An arginine on one of the target's strands lay across from the nanobody's CDR2, in a site made of that strand, a neighbouring helix and the loop between them. The target was a putative response regulator receiver protein from Megalodesulfovibrio gigas. Every structure and binding change described here was predicted by a computational model, and none was observed experimentally.

Target sequence: MTSTILVATSRLPDLAEFLQGLGSSGKALRHVESGAAALAVAADTPPQLIVFDHVLPDGNPLEFAGKLLQINALINAAVMDPRDEEAFHEASEGLGLLGHLPLQPDEADGRALVARLAQVLGE

Starting nanobody: EVQLVESGGGLVQPGGSLRLSCAASGFTITDYNIAWFRQAPGKEREFVAESYPTGSTEYGASVVGRFTMSRDDSKNTVYLQMNSLRAEDTAVYYCAAKHKSSRSGTPDYWGQGTLVTVSS

The two are predicted to dock like this:
Amino acid sequence: MTSTILVATSRLPDLAEFLQGLGSSGKALRHVESGAAALAVAADTPPQLIVFDHVLPDGNPLEFAGKLLQINALINAAVMDPRDEEAFHEASEGLGLLGHLPLQPDEADGRALVARLAQVLGE
Amino acid sequence: EVQLVESGGGLVQPGGSLRLSCAASGFTITDYNIAWFRQAPGKEREFVAESYPTGSTEYGASVVGRFTMSRDDSKNTVYLQMNSLRAEDTAVYYCAAKHKSSRSGTPDYWGQGTLVTVSS
């Protein structure tokens, strides 16, 4: 497991503030443009966290999170999703997600996610 | 025969932006990892960003959210867009290439570097 956060998105420049929040972790960031590419990195060079954007060109972020569990259950996952917390919790039940993010997460959202990751990793 | 040529460096104020280019000749970047490194005077060379043939990119923690890298295989060139520049980004920026199958710890090719100065 590498000290890296992976972000799967086709709109990386739009997420600059969120990424700066993730940067508070002191971890490197890996970027891929699809869910399939994220799973390939997970199998080859497992990150500590994968963040799936809401819209991916090749499928449903929650389905990719489910496939991630089959590849490596030690990798934490977070998803950007417009549903409220109650509806999202129901849709994502059993996936053990580290975080639920709004569609346009800001710097504070990134820092909060990093803080949760640090707790899980015992850092 | 083989060259990596960086360009686009210069003097910029804090908070400003620059775009660096790395043009490759003598080989095609299609199957190469292309990376940016930087070195400030008296400091060790620091990893900045890397682009993989698969289309993925990686960023060092110090530049996450401020720098973005792209590649254009048709022009045999990679780019580094640097936004929200800070004084600590002042360095010579180097482009480096390593074949995707290489197991070496060192790049196959290095550019000569381009100077970026962030100062008032």
């Amino acid at each position: 497991m590498t000290s890296t956060i992976l972000v799967a998105t086709s709109r990386l420049p739009d997420l600059a503030e969120f990424l700066q929040g993730l940067g508070s972790s002191g971890k490197a960031l890996r970027h891929v443009e699809s869910g399939a590419a994220a799973l390939a990195v997970a199998a080859d060079t497992p990150p500590q966290l994968i963040v799936f954007d809401h819209v991916l060109p090749d499928g449903n972020p929650l389905e990719f999170a489910g496939k991630l569990l089959q590849i490596n259950a030690l990798i934490n996952a977070a998803v950007m999703d417009p549903r409220d917390e109650e509806a999202f919790h129901e849709a994502s039940e059993g996936l053990g997600l580290l975080g639920h993010l709004p569609l346009q997460p800001d710097e504070a959202d990134g820092r909060a996610l990093v803080a949760r990751l640090a707790q899980v990793l015992g850092e | 025969e083989v060259q990596l040529v960086e360009s686009g460096g210069g003097l910029v104020q804090p908070g400003g932006s620059l775009r660096l280019s790395c043009a490759a000749s003598g080989f095609t970047i299609t199957d190469y990892n292309i990376a940016w490194f930087r070195q400030a005077p008296g400091k060790e060379r620091e990893f900045v960003a890397e682009s993989y043939p698969t289309g993925s990119t990686e960023y060092g923690a110090s530049v996450v959210g401020r720098f973005t890298m792209s590649r254009d295989d048709s022009k045999n060139t990679v780019y580094l867009q640097m936004n929200s520049l800070r004084a600590e980004d002042t360095a010579v920026y180097y482009c480096a290439a390593k074949h995707k199958s290489s197991r070496s710890g060192t790049p196959d090719y290095w550019g000569q570097g381009t100077l970026v100065t962030v100062s008032s």

Residues are numbered sequentially along each chain, not by an antibody scheme. At the start, binder T57 and Y59 in CDR2 made backbone hydrogen bonds with target H31 and L29, respectively, much as adjacent strands pair. Binder Y52, S56 and E58 surrounded the arginine, target R30. Further along, the binder's framework residues A61 and V64 rested against the target's loop and helix.

## Design 1: Y59F

There was reason to expect that Y59F would make binding much weaker than in the starting design. The tyrosine had lain against target L12 and L29. Phenylalanine kept the backbone bond and the packing with L29, but no longer reached L12. Elsewhere, binder S56 lost its hydrogen bond to target R30, and binder V64 came away from target L19. Only a hydroxyl had been removed, which suggested that this group helped to seat the binder, although no hydrogen-bond partner for it was evident.

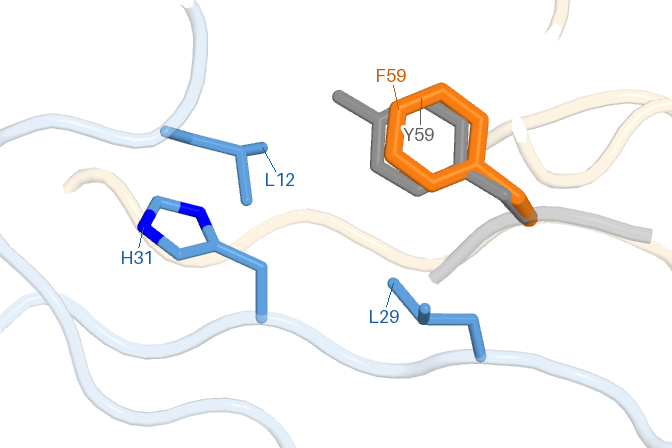
Y59F beside target L12, L29 and H31, with the old side chain in gray, the new one in orange and the target's residues in blue. Throughout, dashed lines are the polar contacts of just the one model drawn; some don't hold up in repeat predictions, and the text doesn't count them.

## Design 2: T57D

Under T57D, the interface was predicted to become weaker. Like threonine, aspartate paired with the backbone of target H31 and made a further hydrogen bond to that residue, so the contacts did not explain the decline. One possibility was the cost of bringing a carboxylate, which is strongly hydrated, into a partly sheltered position. The starting design remained the best so far.

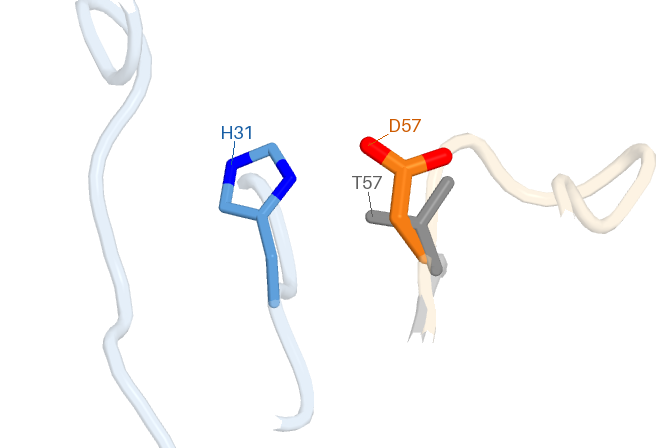
T57D and target H31.

## Design 3: Y52F

With the binder carrying Y52F, its predicted affinity rose. The CDR2 ring lay against target R30 both before and after the replacement, while binder E58, which had only packed against that arginine, now formed a salt bridge with it. An aromatic face suits arginine's flat guanidinium group and aliphatic stem, and dropping the hydroxyl may have let R30 settle closer to the glutamate. Y52F was carried forward as the best design so far.

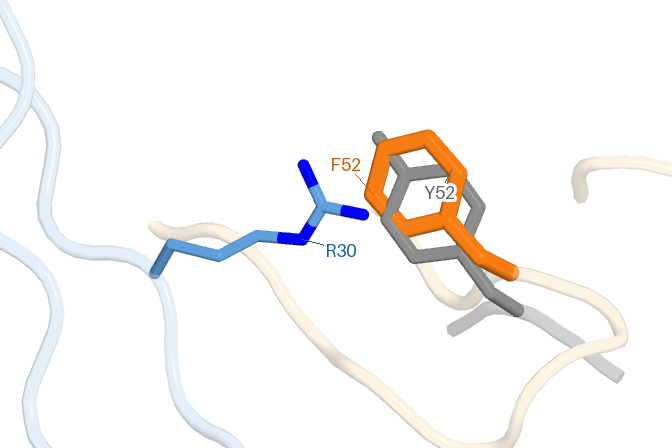
Y52F and target R30.

## Design 4: Y59L

The model gave reason to expect far weaker binding from Y59L than from the Y52F design. Leucine preserved the backbone bond to target L29 but gave up the tyrosine's packing against it, and binder V64 lost touch with target L19. A greasy side chain was apparently not enough beside these leucines, perhaps because a shorter, branched one could not fill the same space.

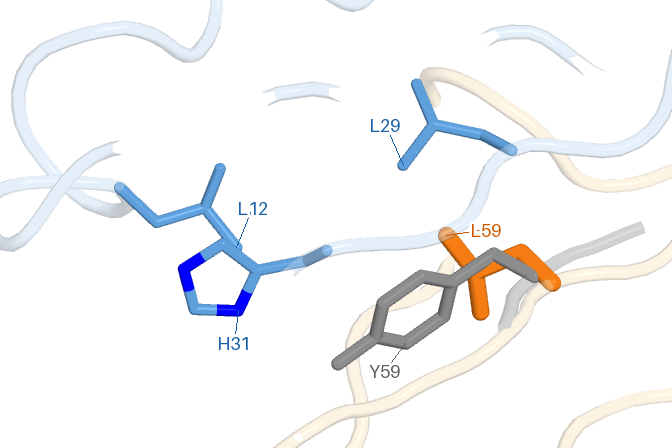
Y59L with target L12, L29 and H31.

## Design 5: F52D

Under F52D, the modelled interface weakened. A negative charge near an arginine might seem attractive, but the aspartate made no lasting contact with the target where phenylalanine had rested on R30. Binder S56 also lost its hydrogen bond to R30, and binder E58 lost both its packing and its salt bridge. The ring seemed to have helped hold the arginine where those neighbours could reach it.

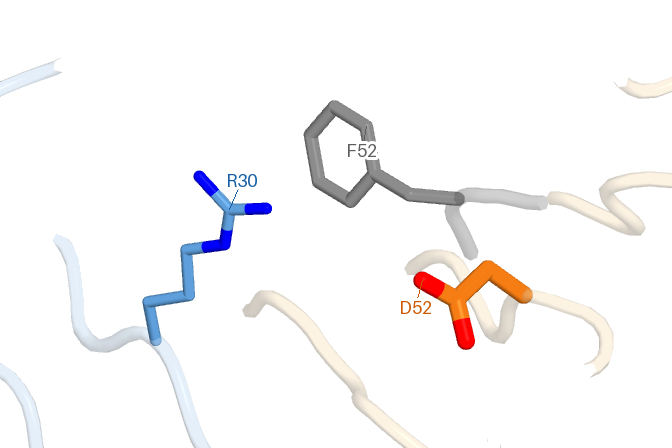
F52D and target R30.

## Design 6: T28S

When the binder carried T28S, its computed affinity stayed about level. This position lay in CDR1, where neither threonine nor serine made steady contact with the target. Removing a methyl group away from the interface would be expected to matter little, and the replacement was not kept.

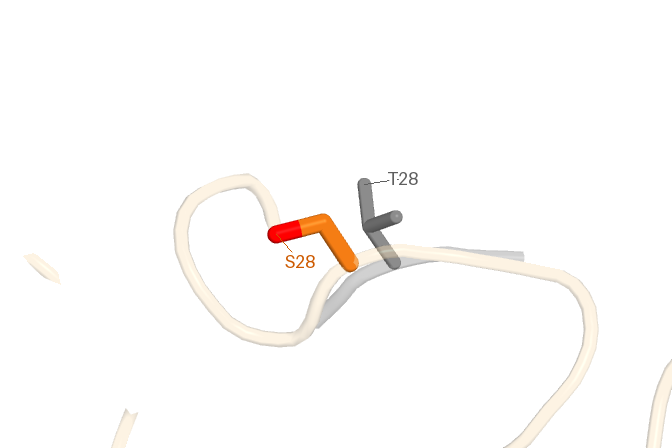
T28S, with no target residue near enough to be drawn.

## Design 7: S56Y

There were grounds to expect that S56Y would weaken binding greatly. Serine had offered a small hydrogen-bonding group to target R30. With tyrosine, the model could not place the binder reliably, so no new contacts could be assigned. The large ring may have been too bulky for a position so close to the target's strand, but that remained a conjecture.

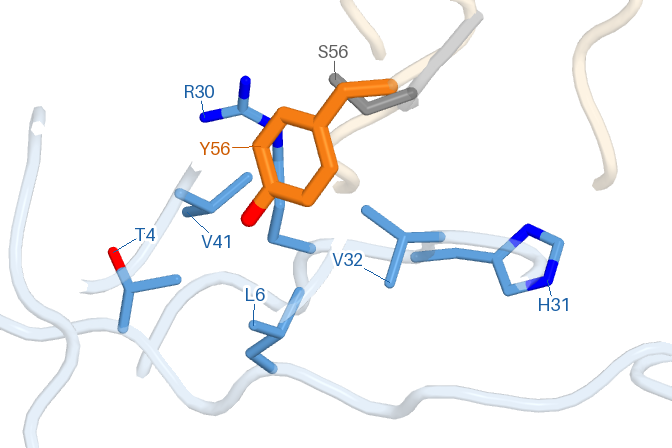
S56Y laid onto the earlier design's pose, near target T4, L6, R30, H31, V32 and V41.

## Design 8: Y59D

Under Y59D, the predicted interface became far weaker. The tyrosine had paired with the backbone of target L29 and packed against that residue, whereas the aspartate variant yielded no trustworthy binding geometry. A short, charged side chain was plausibly a poor match for this leucine-rich surface, and it had neither the ring nor the reach of tyrosine.

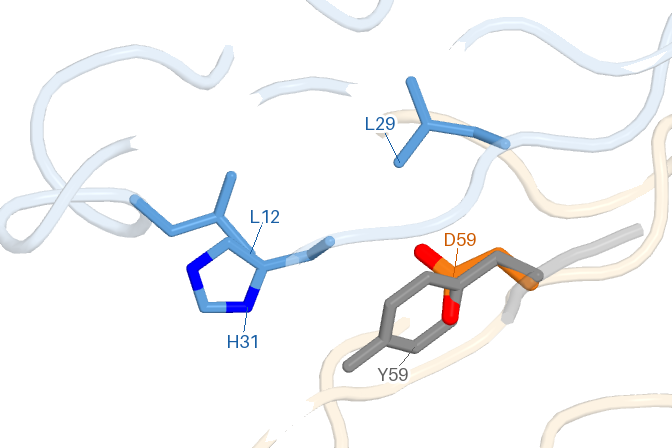
Y59D with target L12, L29 and H31.

## Design 9: T57D

With T57D added to the Y52F design, affinity was predicted to fall. Here the threonine had only its backbone pairing with target H31. Aspartate kept this and added a hydrogen bond to the histidine, but the salt bridge between binder E58 and target R30 disappeared. Having fared worse in both backgrounds, aspartate seemed to carry a cost at this position that the hydrogen bond did not repay.

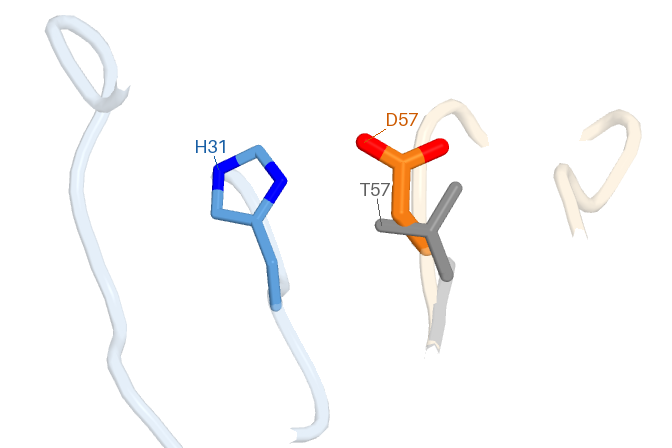
T57D in the Y52F background, with target H31.

## Design 10: S56N

There was reason to expect weaker binding with S56N. Asparagine gave up the serine's hydrogen bond to target R30 and instead touched target V32 and bonded to the backbone of target E33. These new contacts apparently did not make up for the one with the arginine. Together with S56Y, the result suggested that this position suited a small side chain able to engage R30.

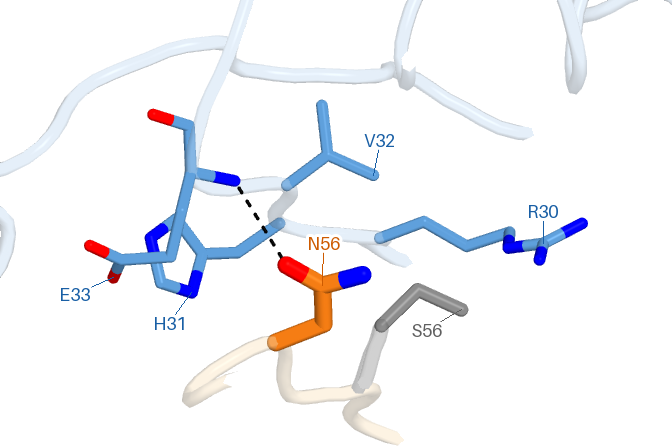
S56N with target R30, H31, V32 and E33.

## Design 11: T57Y

Under T57Y, the interface was computed to be about as strong as before. Tyrosine maintained the backbone pairing with target H31 and added no steady contact of its own. The position therefore seemed to work mainly through its main chain, and the trouble with aspartate was more likely charge than size. Threonine was retained.

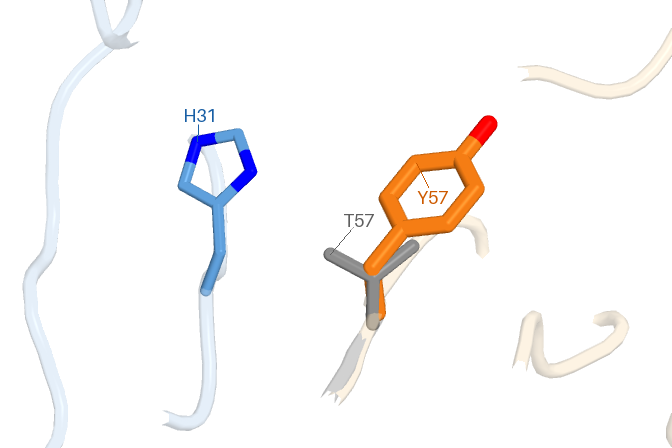
T57Y and target H31.

## Design 12: F52Q

With the binder carrying F52Q, its expected affinity dropped. Glutamine only grazed target R30, against which the phenylalanine had packed. Binder E58 lost its packing and salt bridge with the arginine, and binder V64 drew away from target L19. A flexible polar side chain seemed unable to give R30 the broad support of a ring.

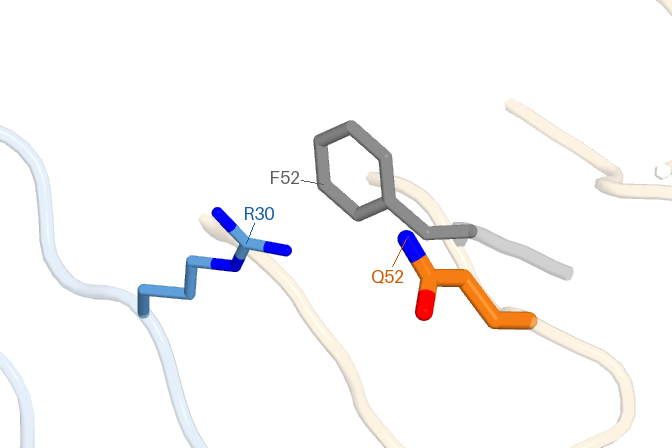
F52Q and target R30.

## Design 13: F52L

The prediction for F52L was that binding would weaken. Leucine kept the position hydrophobic, yet it made no persistent contact with R30 or any other target residue. The hydrogen bond from binder S56 to R30 was lost, as was the packing of binder V64 on target L19. This pointed to phenylalanine's flat face and reach, beyond simple hydrophobicity, as its useful features.

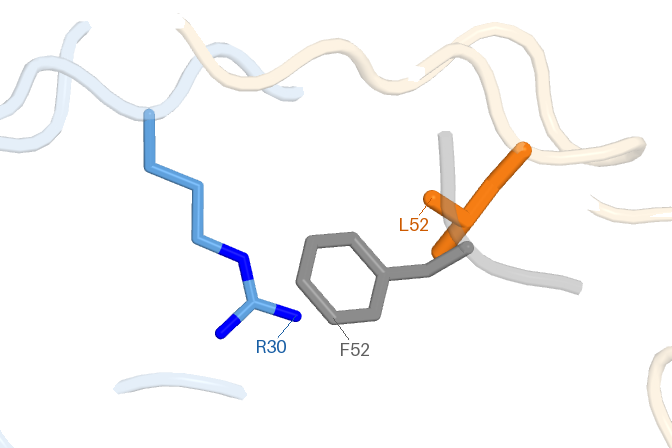
F52L and target R30.

## Design 14: F52H

Under F52H, the modelled interface lost strength. Histidine offered a ring, but it merely brushed target R30, and binder V64 again left target L19. Imidazole is smaller and more polar than a phenyl ring, and probably made a poorer platform for the arginine. Phenylalanine stayed in the best design so far.

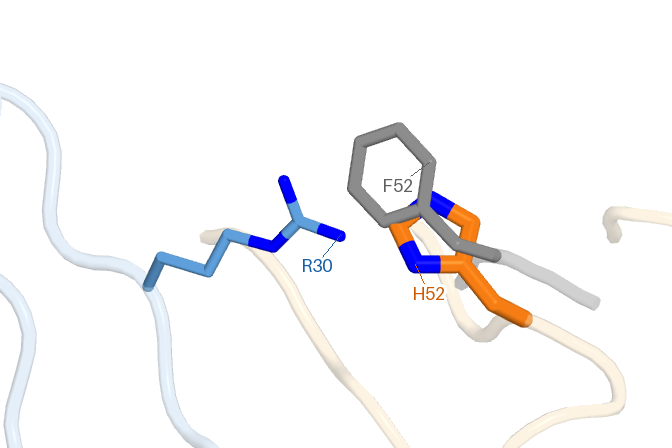
F52H and target R30.

## Design 15: E58A

When the binder carried E58A, its predicted affinity fell sharply. The glutamate in CDR2 had packed against target A28 and R30 and formed the salt bridge with R30. Alanine still touched the arginine but lost the charge pairing and the contact with A28. Binder Y59 also stopped packing on target L29, and binder V64 on target G23. Both the charge and the length of glutamate probably contributed, though this replacement could not separate them.

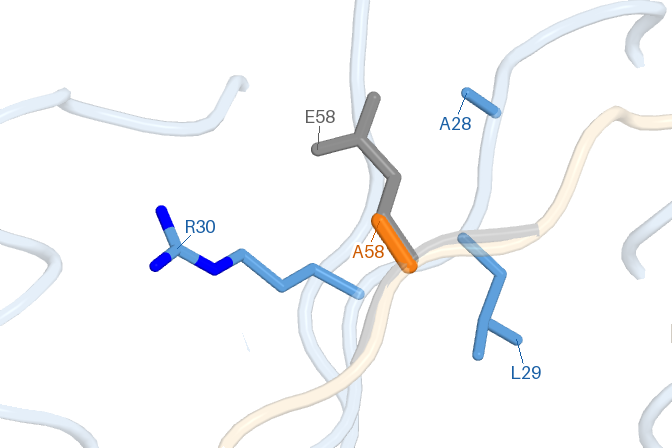
E58A with target A28, L29 and R30.

## Design 16: T54D

There was reason to expect that T54D would strengthen binding. The threonine in CDR2 had made no steady contact with the target, and aspartate came just within reach of target R30. Meanwhile, binder Y59 ceased to pack on target L29, and binder V64 on target G23, so direct contacts did not account for the gain. Electrostatic attraction to the arginine, which does not require close packing, was a plausible cause. Y52F/T54D became the best design so far.

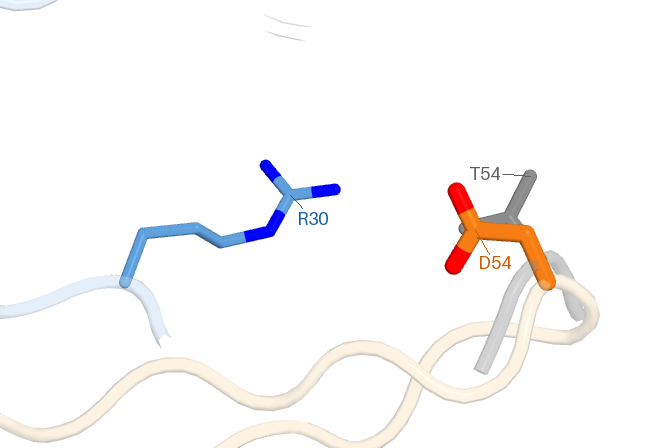
T54D and target R30.

## Design 17: D54E

Under D54E, the predicted strength of the interface hardly changed. The longer glutamate formed a salt bridge with target R30, which aspartate had only skimmed, and binder V64 regained target G23. The similar outcomes suggested that negative charge near the arginine mattered more than a direct bridge, whose benefit may have been offset by restraining a more flexible side chain. Aspartate was kept.

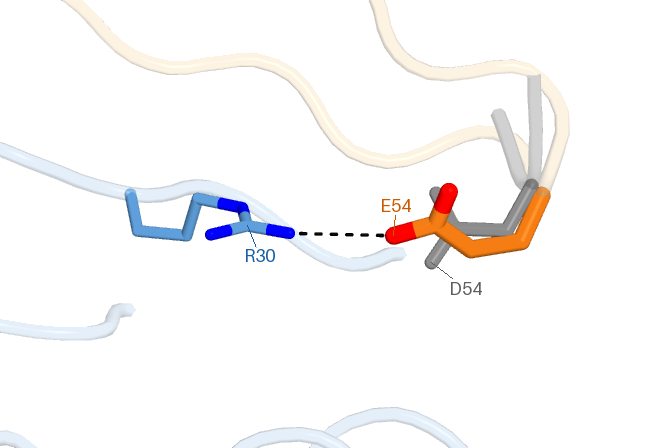
D54E and target R30.

## Design 18: Y59I

With Y59I placed in the Y52F/T54D design, computed affinity fell steeply. Isoleucine preserved the backbone bond to target L29, by then the tyrosine's only steady contact. However, binder E58 lost its salt bridge to target R30, and binder framework residue R66 lost the contact it had been making with target Q20. As with the other replacements here, tyrosine seemed to support the fit of the wider interface in a way its own contacts did not fully explain.

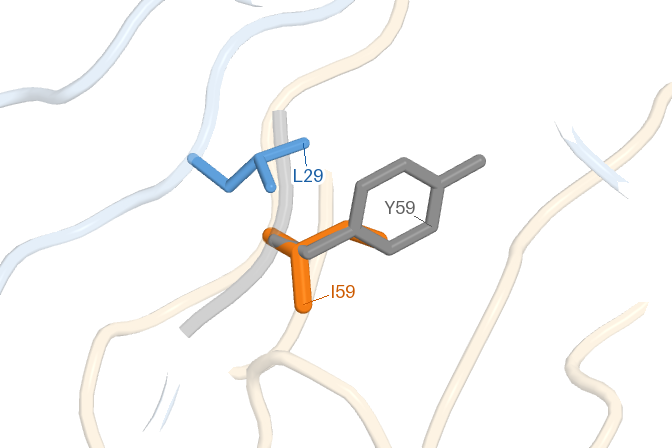
Y59I and target L29.

## The final design and the site's preferences

The best design overall was Y52F/T54D, which was predicted to bind far more strongly than the starting nanobody and had a confidently modelled interface.

Final sequence: EVQLVESGGGLVQPGGSLRLSCAASGFTITDYNIAWFRQAPGKEREFVAESFPDGSTEYGASVVGRFTMSRDDSKNTVYLQMNSLRAEDTAVYYCAAKHKSSRSGTPDYWGQGTLVTVSS

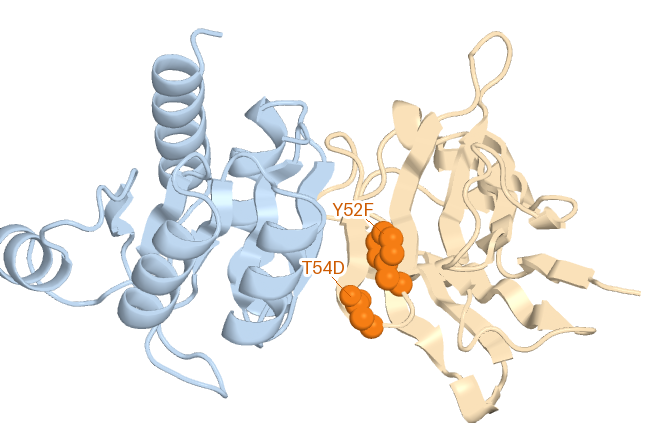
The whole final complex, with the target in pale blue, the binder in pale orange and the side chains that differ from the start as orange spheres.

The predictions favored a binder that surrounded target R30 with complementary side chains from CDR2. These were a phenylalanine ring at 52 to lie against it, a small serine at 56 to hydrogen-bond with it, and a glutamate at 58 to pair with its charge. An acidic residue at 54 also helped, with aspartate and glutamate about equal.

They also favored designs that kept binder positions 57 and 59 paired with the backbones of target H31 and L29. Position 57 accepted threonine or tyrosine, whereas 59 needed tyrosine among the residues tried. Binder A61, V64 and R66 completed the interface against the target's loop and helix, but were never varied, so their preferences remained unknown.

The changes to avoid, on these predictions, were any of the tested replacements of binder Y59, even phenylalanine, along with smaller or more polar residues in place of F52, larger ones at 56, and removal of the E58 side chain. Negative charge was favored only in particular places: it suited binder positions 54 and 58, while aspartate at 52, 57 or 59 was predicted to weaken binding.